The target is a GAF domain-containing protein from Bacillota.

Target sequence: MGLIRIQKTTQKVADAIAAVLDVDVSIVDEKLYRVAATGRNKNKIGERLPENCAFEMVEKNKEPMYIENPGSIKACSNCSVKGKCDVMSTIGYPIIDSDKLIGVIGIIAFDMRQKERIHKNYKSLLIFLGTLGSLISESLSNLKLTCCASKTY

Starting nanobody, numbered sequentially rather than by an antibody scheme: QVQLVETGGGLVQAGGSLRLSCAASGRTIDDFTMAWFRQAPGTEREFVALIFIGGFTRYADSVKGRFVISRDNDKNMAYLQMNSLKSEDTAIYYCGARNAPYITGYTLGRKYDYWGQGTQVTVSS

The two are predicted to dock like this:
Amino acid sequence: MGLIRIQKTTQKVADAIAAVLDVDVSIVDEKLYRVAATGRNKNKIGERLPENCAFEMVEKNKEPMYIENPGSIKACSNCSVKGKCDVMSTIGYPIIDSDKLIGVIGIIAFDMRQKERIHKNYKSLLIFLGTLGSLISESLSNLKLTCCASKTY
Amino acid sequence: QVQLVETGGGLVQAGGSLRLSCAASGRTIDDFTMAWFRQAPGTEREFVALIFIGGFTRYADSVKGRFVISRDNDKNMAYLQMNSLKSEDTAIYYCGARNAPYITGYTLGRKYDYWGQGTQVTVSS
Repeated sequence: MGLIRIQKTTQKVADAIAAVLDVDVSIVDEKLYRVAATGRNKNKIGERLPENCAFEMVEKNKEPMYIENPGSIKACSNCSVKGKCDVMSTIGYPIIDSDKLIGVIGIIAFDMRQKERIHKNYKSLLIFLGTLGSLISESLSNLKLTCCASKTY
Repeated sequence: QVQLVETGGGLVQAGGSLRLSCAASGRTIDDFTMAWFRQAPGTEREFVALIFIGGFTRYADSVKGRFVISRDNDKNMAYLQMNSLKSEDTAIYYCGARNAPYITGYTLGRKYDYWGQGTQVTVSS
């Protein structure tokens, strides 16, 4: 279990994003289980994301995605069985360690103020999330080196 | 509205290096995914490397560890450093740009909106 091993660090990253930008944040692992969250989804930590969610597309494509209007995406309407999708906008960014996907950082708008904040800042947010993803990846790599390194020779 | 011009191609011996440059004009590349593709005679255009706004990169398996893509948004440039070149790398190299954040089914198809005219790279034995 990759990111769960550094859950406290991952939650600190989510909290920092939310505090500065007043958006909801979710960070999920490679199997789309929510490892950290703020705001509306905080009580869903430990749960798997719904099928065909936006972050699943980030995982499959291994590319960042900004979804300005989720209701217009066919996958979201096909996945509406999880109830009405009230996400108004989102950015997902893949966390990559040594060419392997280890998770997704997500910024989520549930109201119009959050949506406008994401839209106004999406270029800076994409750069910022890339930097934070690298820090999370480094944190996990450092844990592996101290905890699981084989004795050589 | 974006024009892309590749430079830096040429003839090089196997094992050598080249650096390709892609100059953009018309608009800044700040919100574009930049990529390199290549095409040898009689083949389909093949993906080489991409770099996204936040610095995320991907490479084709055939070039991993030998090629490095980079970008300089201030100079409106993308680059491809090609090391340890092989005869199989001989091709016309194209720079492409795709509007990075827009999400439709076509984004999953890796469709690129703008292309340069290409620069020839020839690797001799």

All structures here are computer models, and every effect on binding is predicted from them rather than measured.

## Round 1: position 56

What happens with F56E, in the binder's CDR2? The variant comes out behind the starting design in the prediction. The F56 ring lies against the target's K62, E63, P64, Y93, P94 and I96, whereas with glutamate the model finds no reliable placement for the binder. Prolines, tyrosine and isoleucine make this patch largely nonpolar, so it probably suits a ring better than a charge, particularly one near the target's acidic E63. F56 stays.

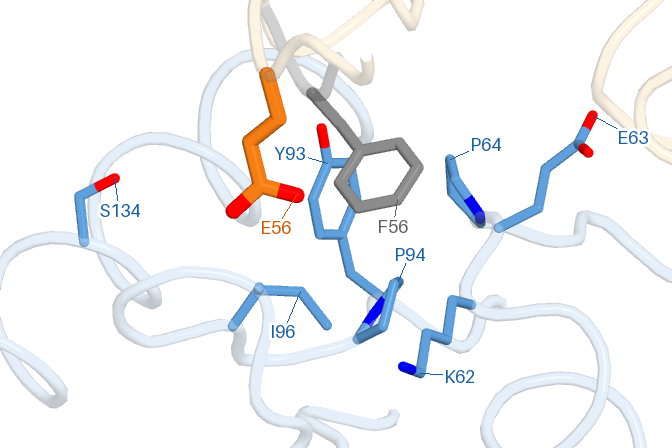
F56E beside target K62, E63, P64, Y93, P94 and I96, with the old side chain in gray, the new one in orange and target residues in blue. In every panel, a dashed line is a polar contact in that particular model; some don't hold up in repeat predictions, and the text doesn't count them.

## Round 2: positions 103 to 105

How does I103K + T104N + G105D fare in CDR3? The modelled interface improves, and this becomes the best design so far. Binder I103 rested on the target's M65 and Y66; now the pose shifts, and K103 forms a salt bridge with target E68. Positions 104 and 105 had no consistent contact. N104 now grazes target I73, and D105 grazes I73 and K74. The new charge pair is a plausible reason for the gain, but the substitutions come together and none can be credited alone.

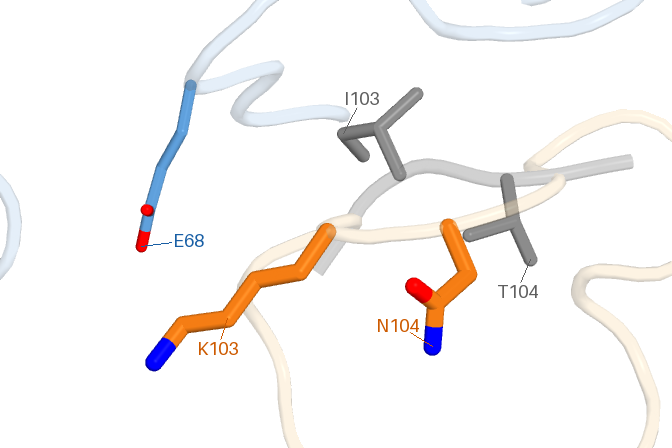
I103K and T104N near target E68, with the old binder laid onto the new pose.

## Round 3: positions 53 and 54

What does I53D + G54K do in CDR2? The predicted effect is strongly negative, and the pair is dropped. Binder I53 sits against Y122 and L126 on a target helix, while G54 only brushes the target's Y93, L126 and I127. The variant has no dependable pose. Putting charged groups against this hydrophobic surface may be costly, as may losing glycine's flexibility, though either substitution could be responsible.

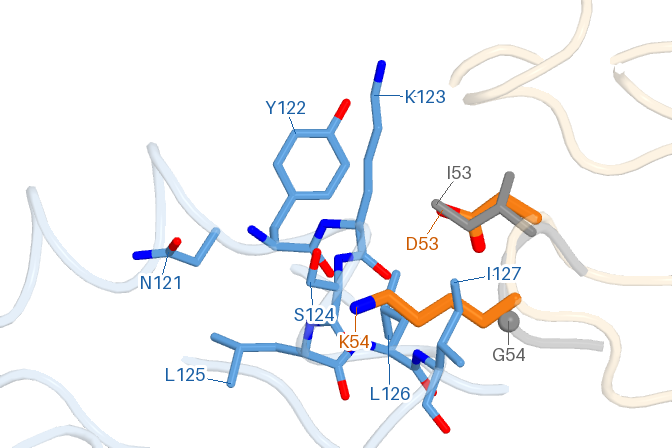
I53D and G54K near target Y122, K123, L126 and I127, with the variant laid onto the earlier pose.

## Round 4: position 52

Where does F52E, also in CDR2, leave the design? It is less likely to bind, by the model, so F52 remains. The phenylalanine contacts the target's P64 and L126, and with glutamate the binder's placement becomes uncertain. Neither of those nonpolar side chains can compensate a carboxylate for the water it would shed, which suggests that charge is poorly suited to this spot.

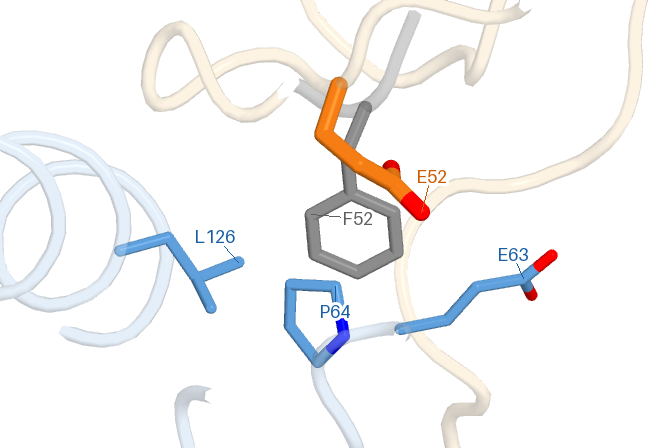
F52E beside target E63, P64 and L126.

## Round 5: position 110

What is the effect of R110L, late in CDR3? It comes out ahead in the prediction and is carried forward. Binder R110 had no lasting contact with the target, while L110 settles against target N61. Elsewhere, binder R58 gains a hydrogen bond to the backbone of that same N61. A compact, uncharged side chain may let this edge of the interface close more snugly than a long, mobile arginine does.

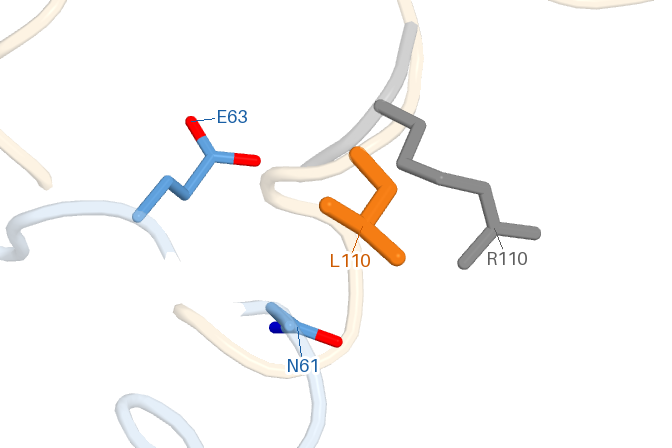
R110L near target N61 and E63.

## Round 6: positions 50, 98 and 102

How does the model respond to L50I + R98I + Y102R? The modelled interface deteriorates sharply, and none of these is kept. In the best design so far, binder L50 lightly touches target E63, and R98 forms a salt bridge with it. Binder Y102 lies against the target's M65 and I67, with backbone hydrogen bonds to Y66 and E68, much as neighbouring strands pair.

The variant cannot be placed with confidence. Isoleucine at 98 cannot make the salt bridge, and arginine at 102 brings charge to a hydrophobic contact. Both are plausible costs, but this round cannot separate them from each other or from L50I.

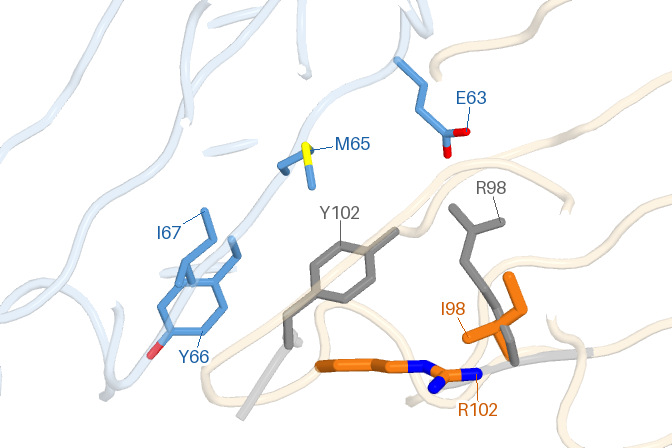
Y102R and R98I near target E63, M65, Y66 and I67, with the variant laid onto the earlier pose.

## Round 7: positions 52, 103 and 104

What about F52R + K103I + N104T, which restores the starting residues at 103 and 104? It falls far behind in the prediction and is set aside. Beforehand, binder F52 contacts target P64 and L126, K103 pairs with target E68, and N104 just reaches target S72. Afterwards no convincing pose emerges. The variant gives up the lysine's charge pairing and, as in round 4, puts a charge at position 52; either or both may explain the drop.

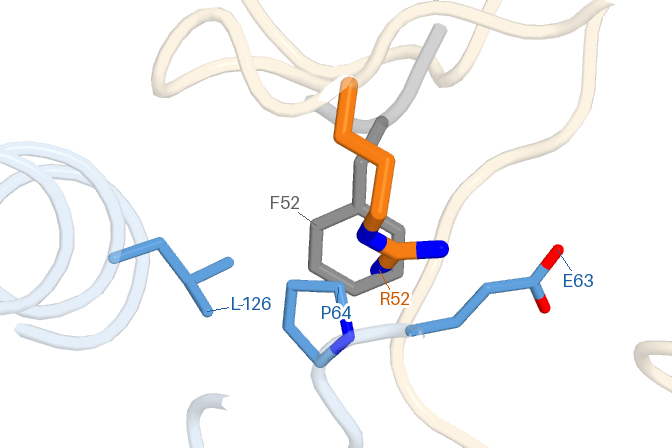
F52R beside target E63, P64 and L126.

## Round 8: positions 50 and 106

How does L50Y + Y106F turn out? The variant is much less likely to bind, by the model, and is discarded. Binder L50 only skims target E63, whereas Y106 in CDR3 nestles among the target's A54, M57, M65, I67 and I73. With both substitutions the pose is unresolved. Phenylalanine keeps the ring but lacks the hydroxyl, and tyrosine at 50 adds bulk that may not fit. The contacts do not show which matters.

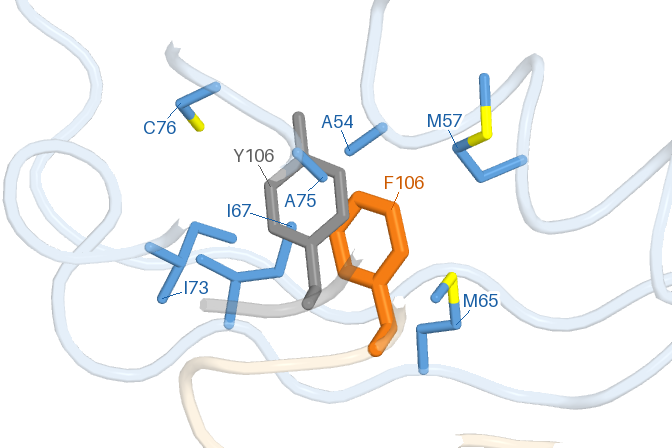
Y106F among target A54, M57, M65, I67 and I73.

## Round 9: positions 31 and 54

What follows from D31W + G54I, spanning CDR1 and CDR2? The predicted effect is large and negative, so the best design so far is unchanged. Binder D31 makes a hydrogen bond to target Y122 and a salt bridge to K123, while G54 passes close to target L126 and I127. The model cannot settle on a pose for the variant. Tryptophan lacks the charge that complements K123, and a branched isoleucine may strain the loop at 54, but neither is tested alone.

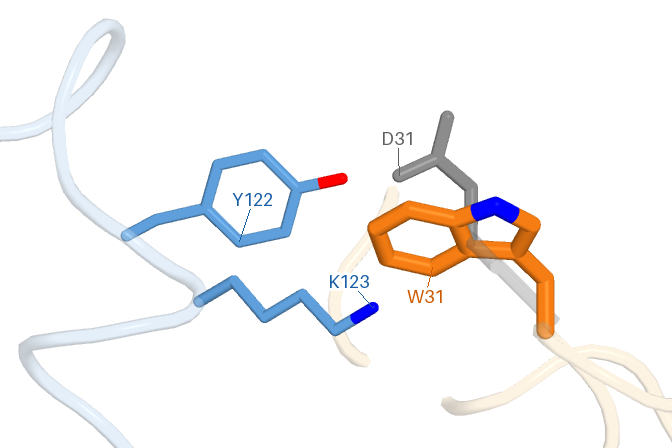
D31W beside target Y122 and K123.

## Round 10: position 56

What does F56S do? The modelled interface deteriorates greatly, and F56 is retained. Its ring still covers the target patch around P64, Y93, P94 and I96, and the serine variant has no trustworthy pose. Serine is small and uncharged, so charge alone cannot account for both this result and round 1. The likelier common cause is the loss of a broad hydrophobic contact.

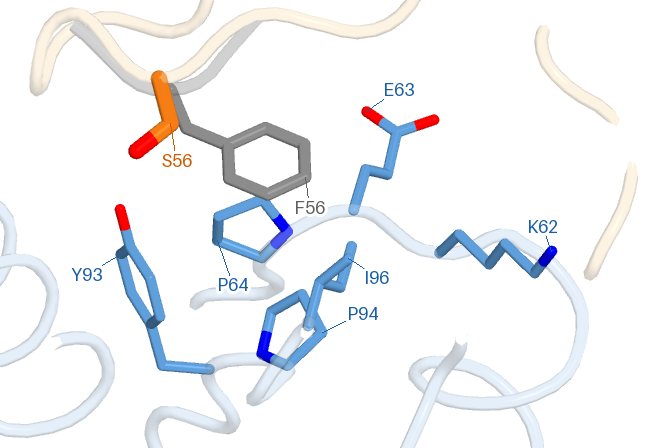
F56S near target K62, E63, P64, Y93, P94 and I96, with the variant laid onto the earlier pose.

## Round 11: positions 52 and 100

What comes of combining F52V + A100F? The pair comes out far ahead in the prediction, and both are carried forward. Binder F52 lay against target P64 and L126, but V52 only grazes P64. Meanwhile position 100 in CDR3 goes from an alanine scarcely reaching target Y66 to a ring contacting P64, M65, Y66, Y122 and L126. Binder I53 moves from target Y122 and L126 to K123, and binder Y106 gains a hydrogen bond to the backbone of target A54.

F100 appears to take over the surface F52 covered and extend it, with valine perhaps making room while staying nonpolar. Neither is tried alone, so the gain belongs to the pair.

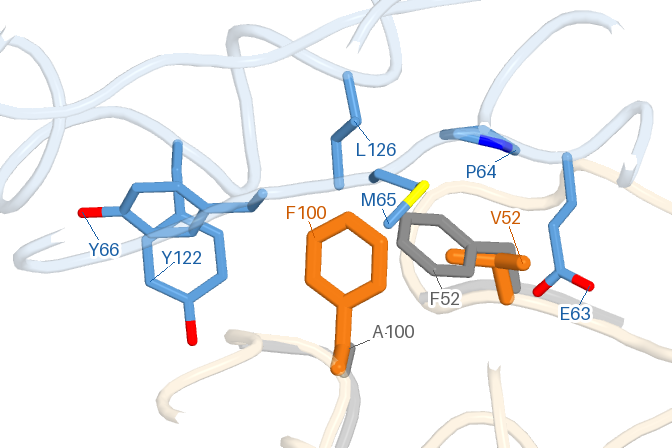
A100F and F52V near target P64, M65, Y66, Y122 and L126.

## Round 12: position 105

How does D105Y in CDR3 compare? It comes out about level in the prediction, and D105 stays. The aspartate has only a glancing contact with target K74. Tyrosine reaches the target's A54, I67, P70 and C76 and hydrogen-bonds to the A54 backbone, while binder K103 gains a backbone hydrogen bond with target N69. However, binder Y106 loses its contact with target A54 and its hydrogen bonds to the N52 and A54 backbone. The neighbouring tyrosines seem to compete, so the gains may simply offset the losses.

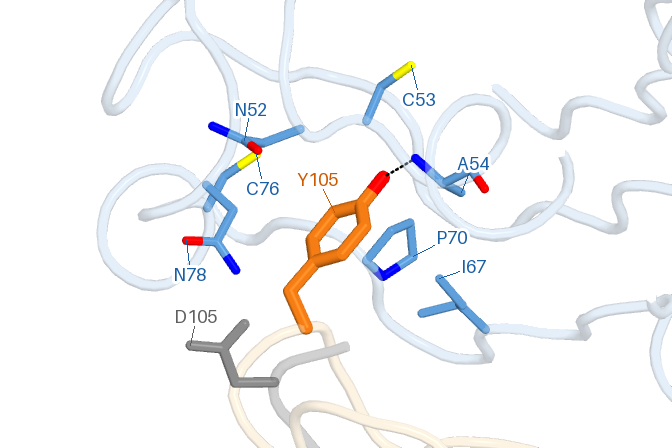
D105Y near target N52, A54, I67, P70 and C76.

## Round 13: position 54

What does G54D bring to CDR2? The predicted effect is positive, making this the best design so far. The glycine hardly touched target I127, whereas D54 hydrogen-bonds to target Y93 and rests against Y93 and L126. Binder I53 returns from target K123 to Y122 and L126, and the binder's framework residue K64 loses a contact with target D99.

Glycine is therefore not required here. A short side chain that can accept a hydrogen bond from tyrosine seems to suit the site. The lysine and isoleucine tried earlier cannot do that, although both came with other substitutions.

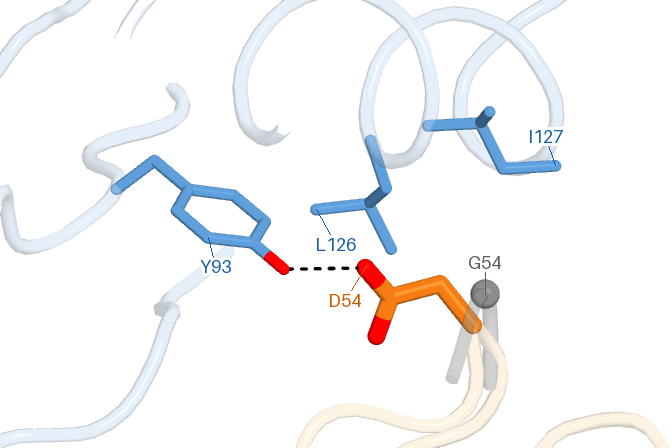
G54D beside target Y93, L126 and I127.

## Round 14: positions 50, 53 and 103

Where does L50Q + I53Y + K103E land? The variant is far less likely to bind, by the model, and is not kept. Binder L50 contacts target E63, I53 leans on target Y122 and L126, and K103 holds its salt bridge to target E68. After the substitutions, no pose is well supported. Glutamate at 103 would be expected to repel E68, but a bulkier residue at 53 or a polar one at 50 could also contribute.

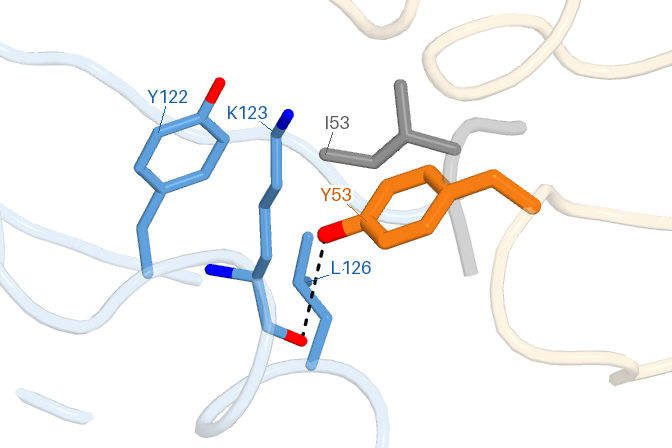
I53Y beside target Y122, K123 and L126.

## Round 15: position 58

What changes with R58F in CDR2? The modelled interface deteriorates, so R58 stays. Both arginine and phenylalanine lie against target K62. Farther away, binder Y106 gains a hydrogen bond to the backbone of target A75, while binder K103 loses its close packing with target E68. These small shifts do not clearly explain the result, though the ring finds no new partner to justify replacing a polar side chain.

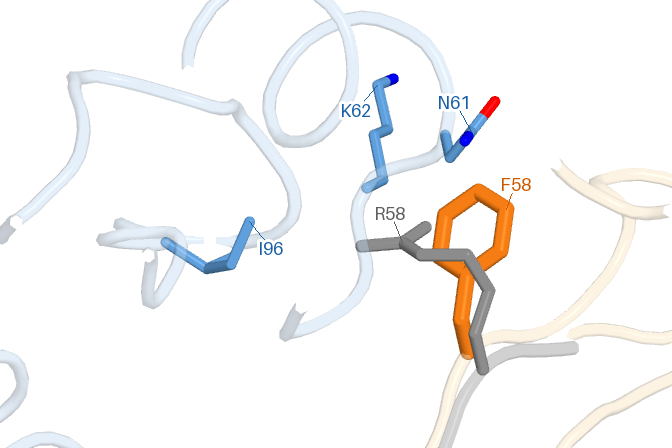
R58F near target N61, K62 and I96.

## The final design

The best design overall is the one from round 13, which comes out far ahead of the start in the prediction and has a confidently modelled interface. It carries F52V + G54D + A100F + I103K + T104N + G105D + R110L.

Final sequence: QVQLVETGGGLVQAGGSLRLSCAASGRTIDDFTMAWFRQAPGTEREFVALIVIDGFTRYADSVKGRFVISRDNDKNMAYLQMNSLKSEDTAIYYCGARNFPYKNDYTLGLKYDYWGQGTQVTVSS

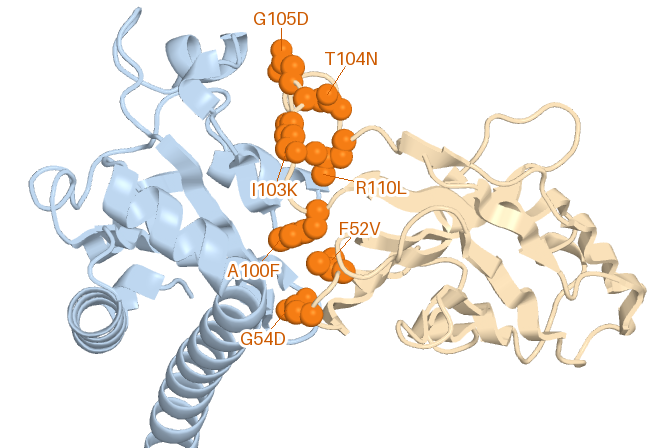
The final complex, with the target in pale blue, the binder in pale orange and side chains that differ from the start as orange spheres.

## What does this target want from a binder?

The predictions favor hydrophobic cover around the target's P64 to I67 and the nearby helix bearing Y122 and L126. Binder F56 has the most direct support, covering target P64, Y93, P94 and I96. Binder F100, paired with a small V52, spans the strand and helix, and I53 adds contact with the helix. Binder Y102 pairs with the target's backbone at Y66 and E68, Y106 sits among target A54, M57, M65, I67 and I73, and L110 ends up against target M65.

Around that core, the model favors polar residues with matching partners: binder D31 with target Y122 and K123, D54 with target Y93, R98 with target E63, and K103 with target E68. Of these, only D54 is tested on its own.

The predictions argue against small or charged replacements at binder position 56, charge at 52 and phenylalanine at 58. Variants that remove the salt bridges at 31, 98 or 103 also fare poorly, though always with other substitutions present. Extra contacts are not enough in themselves: a tyrosine at 105 takes contacts from its neighbour and brings no predicted gain.